An exposed sheet poses a mixed chemical problem: a binder must cover nonpolar side chains while accommodating the charged and polar groups around them. The site on this target, a DUF4258 domain-containing protein from Actinomycetes, sets hydrophobic strand residues among arginines, histidines and aspartates.

Target sequence: MKTIIHPRAFRHGLTEQQIRHAFATGVDTKRIRLRDADRFPPSWGIIGYDEGGRNIELVATPLANGDVLIFHARKLTKGFAREMREAKRL

Starting minibinder, 68 residues: NPPGAPPTEAERLEAELVAGEILAWLLERNARQAEERGESPEVVRRKAREARQVARNVARFLLRRFGQ

Every structure and outcome here is computed, and none is measured. Each mutant is made from the baseline, the best design so far, and compared with it. Residues belong to the binder unless marked as the target's.

E21→L + I22→R weakens predicted binding. In helix 1, I22 rests against target H6, which E21 only grazes. The mutant cannot be placed reliably, so a poor fit for charged arginine at a nonpolar contact is only a possible cause.

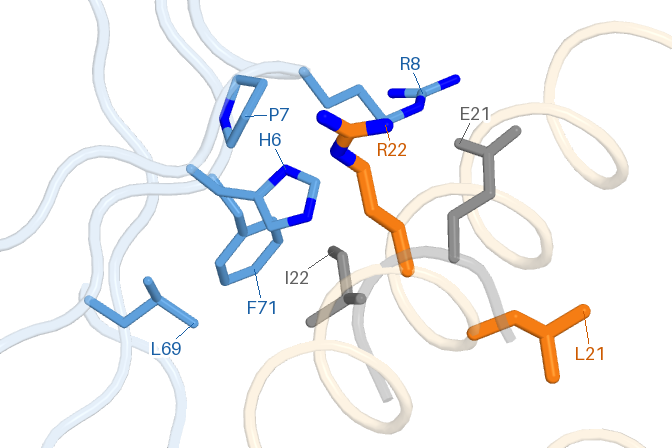
E21→L + I22→R overlaid on the baseline pose near target H6, P7 and R8, with old side chains gray, new ones orange and target residues blue. Throughout, dashed lines are the polar contacts of just the one model drawn; the text goes by what most predictions agree on, which may be fewer bonds.

V54→F + F61→H also gives weaker predicted binding. On helix 2, V54 meets target T61, while F61 lies against target R35, V59, F71 and H72. Extra bulk at 54 or a more polar ring at 61 could be responsible, but no dependable pose emerges.

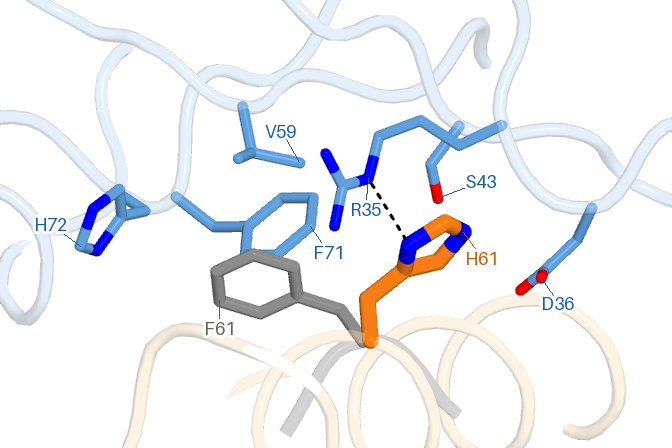
F61→H among target R35, V59, F71 and H72.

With F61→Y + F66→Y, predicted binding is essentially unchanged, and the starting design remains the baseline. Y61 keeps target R35, V59 and F71 but loses target H72. Y66 gives up the phenylalanine's contacts with target R35, F80 and E83. New packing between R60 and target D36 may offset these losses.

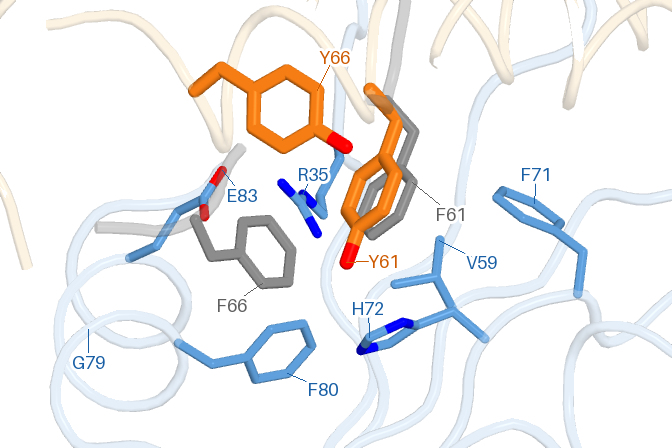
F61→Y + F66→Y beside target R35, V59, F71 and F80.

E50→S + F61→S strengthens predicted binding, and both serines enter the baseline. S50 merely brushes target A64, whereas the glutamate hydrogen-bonds to that residue's backbone and also lies against target L63. S61 covers less surface than the ring, but still touches target F71 and adds a hydrogen bond to target R35. Meanwhile, V54 moves from target T61 to target P41. With so much packing lost, the contacts do not readily explain the gain.

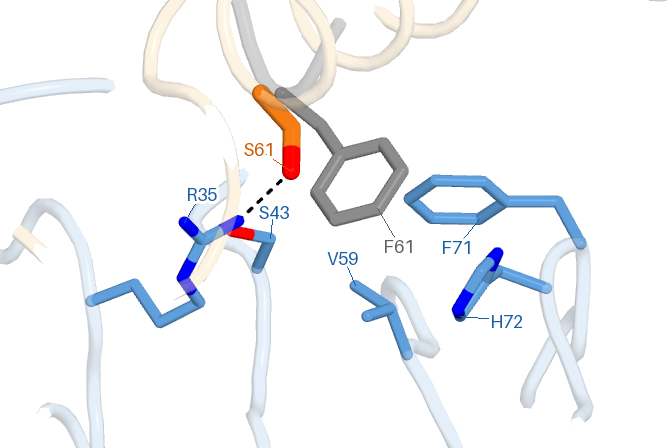
F61→S next to target R35, V59 and F71.

For R29→K + G67→N, predicted binding is weaker. K29 stays against target I4 and near the positive target K2, but lacks arginine's salt bridge to target D67, plausibly leaving repulsion uncompensated. Loop position 67 also loses its faint contact with target G79 and R82, and F66 leaves target R35.

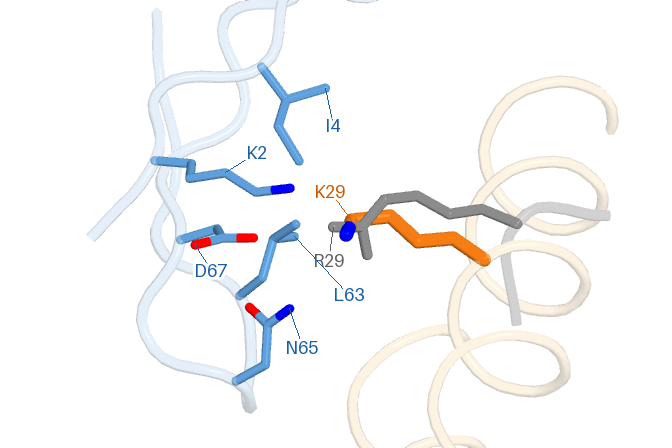
R29→K near target K2, I4 and D67.

L26→D + S50→D + Q68→Y makes predicted binding much weaker. In the baseline, L26 on helix 1 packs against target L63, S50 skims target A64, and Q68 has no lasting partner. The mutant's placement is uncertain, but a carboxylate facing leucine is a likely liability, since burying a charge strips away its water.

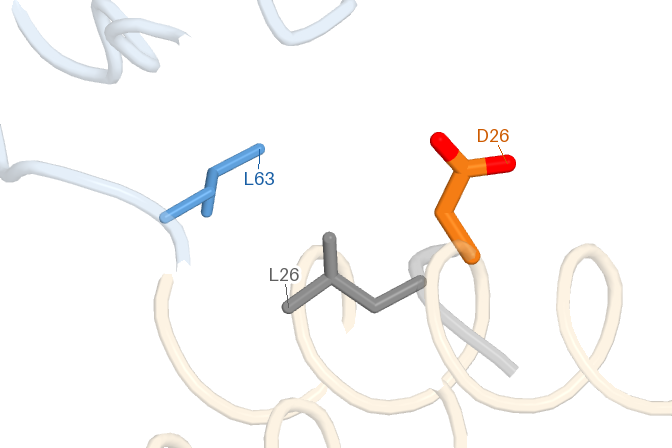
L26→D overlaid on the baseline pose beside target L63.

W25→F + R29→Y yields stronger predicted binding and is carried forward. The smaller ring at 25 preserves tryptophan's contacts with target I4, H6, P7 and L69. Y29 still meets target I4 and replaces the salt bridge to target D67 with a hydrogen bond, while Q33 gains one to target N65. Removing a positive charge beside target K2 may help, though neither substitution is tested alone.

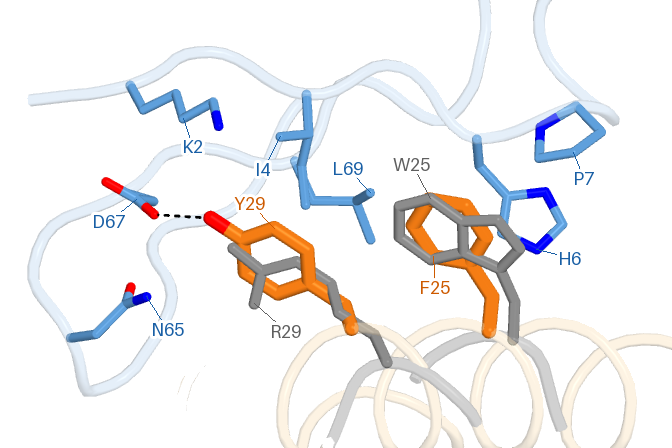
W25→F + R29→Y against target K2, I4, H6 and D67.

After F25→L + Y29→I, predicted binding is far weaker. The substitutions remove both rings over target I4, along with the hydroxyl that bonds to target D67. No trustworthy arrangement results, but branched side chains may cover this patch less well than flat rings.

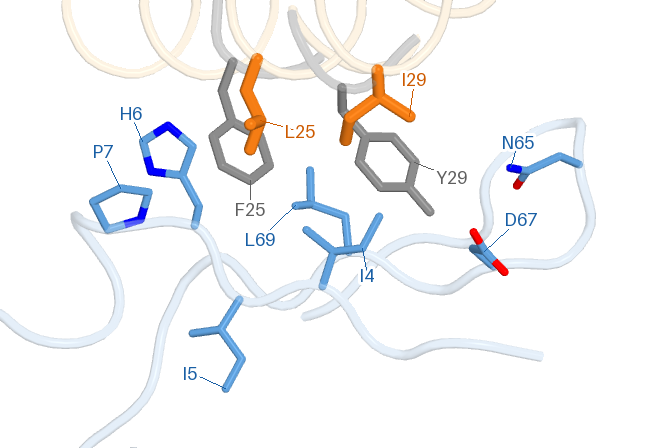
F25→L + Y29→I near target I4, H6 and D67.

F25→L + Y29→Q likewise leaves predicted binding much weaker. Neither new side chain holds a steady contact, and E21 loses its links to target H6 and R8. Contacts gained elsewhere, including a salt bridge from E14 to target R8, apparently cannot replace what the aromatic pair provides.

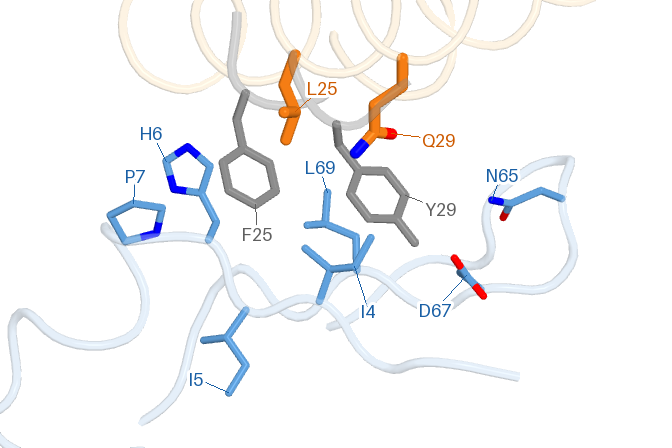
F25→L + Y29→Q near target I4, P7 and D67.

V58→F + S61→A weakens predicted binding. V58 touches target F71, whereas F58 also reaches target R8, V59 and H72. A61 cannot make serine's hydrogen bond to target R35. The binder shifts, breaking the salt bridge from E21 to target R8 and the hydrogen bond from N57 to the backbone of target F40. A larger side chain can thus gain neighbours without improving the whole interface.

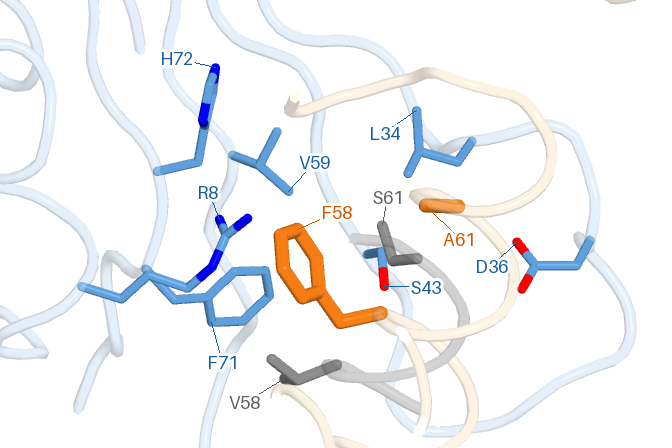
V58→F + S61→A among target R8, V59, F71 and H72.

The mutant F25→D + F66→S is predicted to bind more weakly. D25 hydrogen-bonds to target H6 but abandons target I4, P7 and L69. S66 retains none of the ring's packing against target R35, V59, H72 and F80. The new polar bond seems a poor trade for this nonpolar coverage.

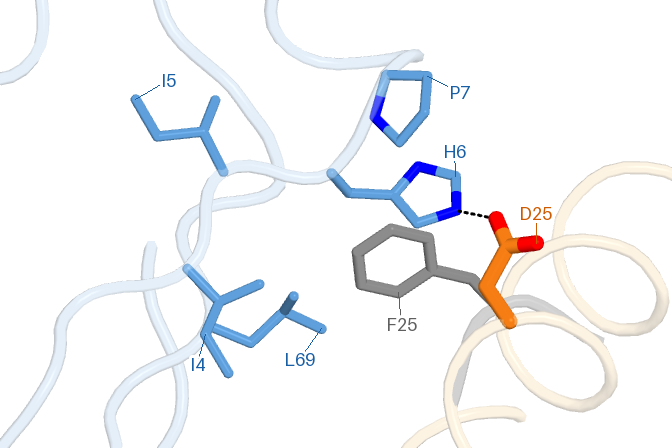
F25→D beside target I4, H6, P7 and L69.

With I22→Q + Q53→M, predicted binding becomes much weaker. In the baseline, I22 leans on target H6, while Q53 only skirts target F40 and P41. Making position 22 polar is the more suggestive change, but the mutant has no reliable pose to confirm this.

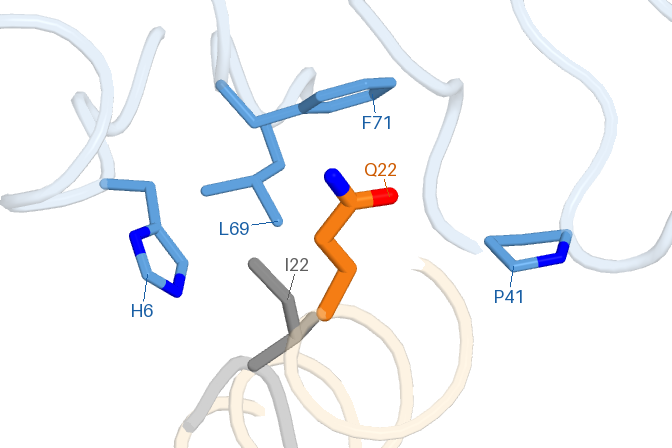
I22→Q near target H6, L69 and F71.

E21→L + F25→Y produces far weaker predicted binding. E21 makes a backbone hydrogen bond with target H6 and a salt bridge to target R8, and leucine has no charge to sustain that bridge. Tyrosine adds a hydroxyl to the largely nonpolar patch around target I4 and L69. Either could matter, as the new geometry is unresolved.

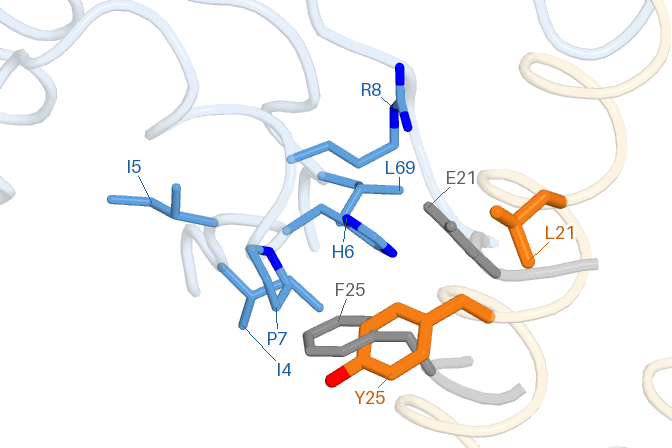
E21→L + F25→Y overlaid on the baseline pose near target I4, H6 and R8.

V18→A + R65→A leads to weaker predicted binding. A18 still touches target R8, while A65 loses target E83 and scarcely reaches target R35. Removing the like charge beside target R35 might seem attractive, but the surface lost by shortening both side chains may outweigh any relief.

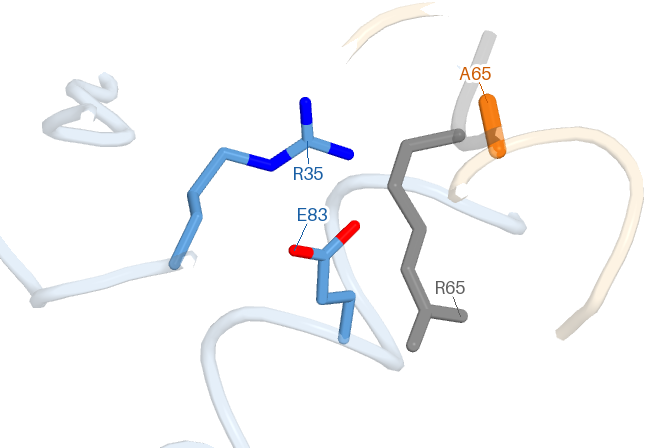
R65→A beside target R35 and E83.

For I22→K + Y29→F + R60→L, predicted binding is much weaker. Lysine puts a charge where isoleucine meets target H6, and phenylalanine lacks the hydroxyl for target D67. Leucine replaces an arginine that packs against target R39 despite their like charges. The complex is too uncertain to separate these effects.

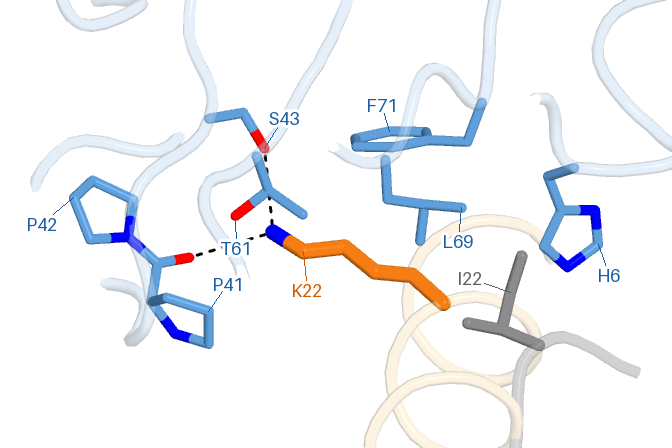
I22→K near target H6, L69 and F71.

E14→R + V54→I + S61→F makes predicted binding much stronger and becomes the baseline. Position 14 has no stable contact before or after, and I54 keeps valine's partners, target P41 and L63, with a little more bulk. F61 exchanges serine's hydrogen bond for packing across target R35, D36, S43, V59 and F71. F25 also reaches target I5, although Q33 loses its bond to target N65. Broader packing is a plausible explanation, but phenylalanine at 61 is removed in one improved mutant and restored in another, so its value may depend on the accompanying substitutions.

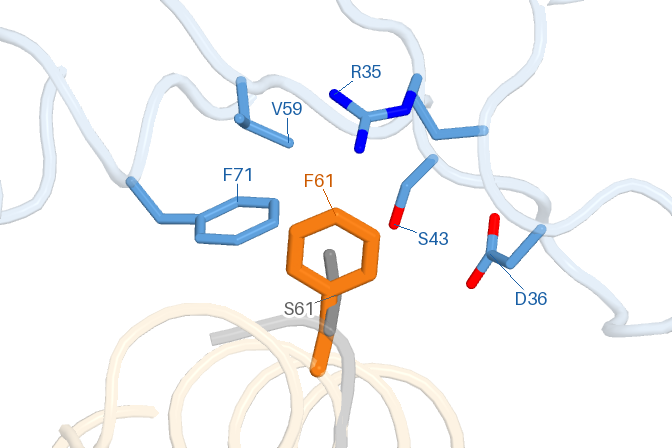
S61→F among target R35, D36, S43, V59 and F71.

This last mutant is the best overall, with much stronger predicted binding than the start and a confidently modelled interface. It carries E14→R + W25→F + R29→Y + E50→S + V54→I.

Final sequence: NPPGAPPTEAERLRAELVAGEILAFLLEYNARQAEERGESPEVVRRKARSARQIARNVARFLLRRFGQ

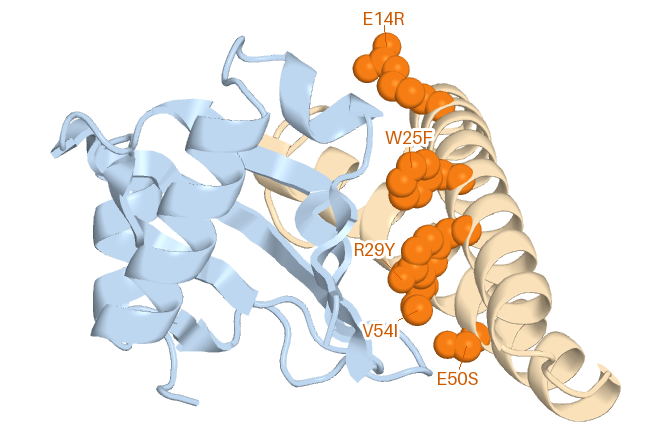
The final complex, with the target pale blue, the binder pale orange and side chains that differ from the start as orange spheres.

On helix 1, the predictions favor nonpolar I22 and L26 against target H6 and L63, phenylalanine at 25 over target I4 through P7, and tyrosine at 29 reaching target D67. An acidic E21 complements target R8. On helix 2, they favor medium aliphatic side chains at 54 and 58, against target P41 and F71 respectively. Phenylalanines at 61 and 66 cover target V59, though tyrosines there are tolerated and serine can serve at 61. At the edge, R65 pairs with target E83.

Because every mutant combines substitutions, these preferences remain inferences. The predictions disfavor polar or charged residues at 22, 25 and 26, loss of the aromatic pair at 25 and 29, a bulky ring at 58, and substitutions that sacrifice the polar links to target R8 and D67.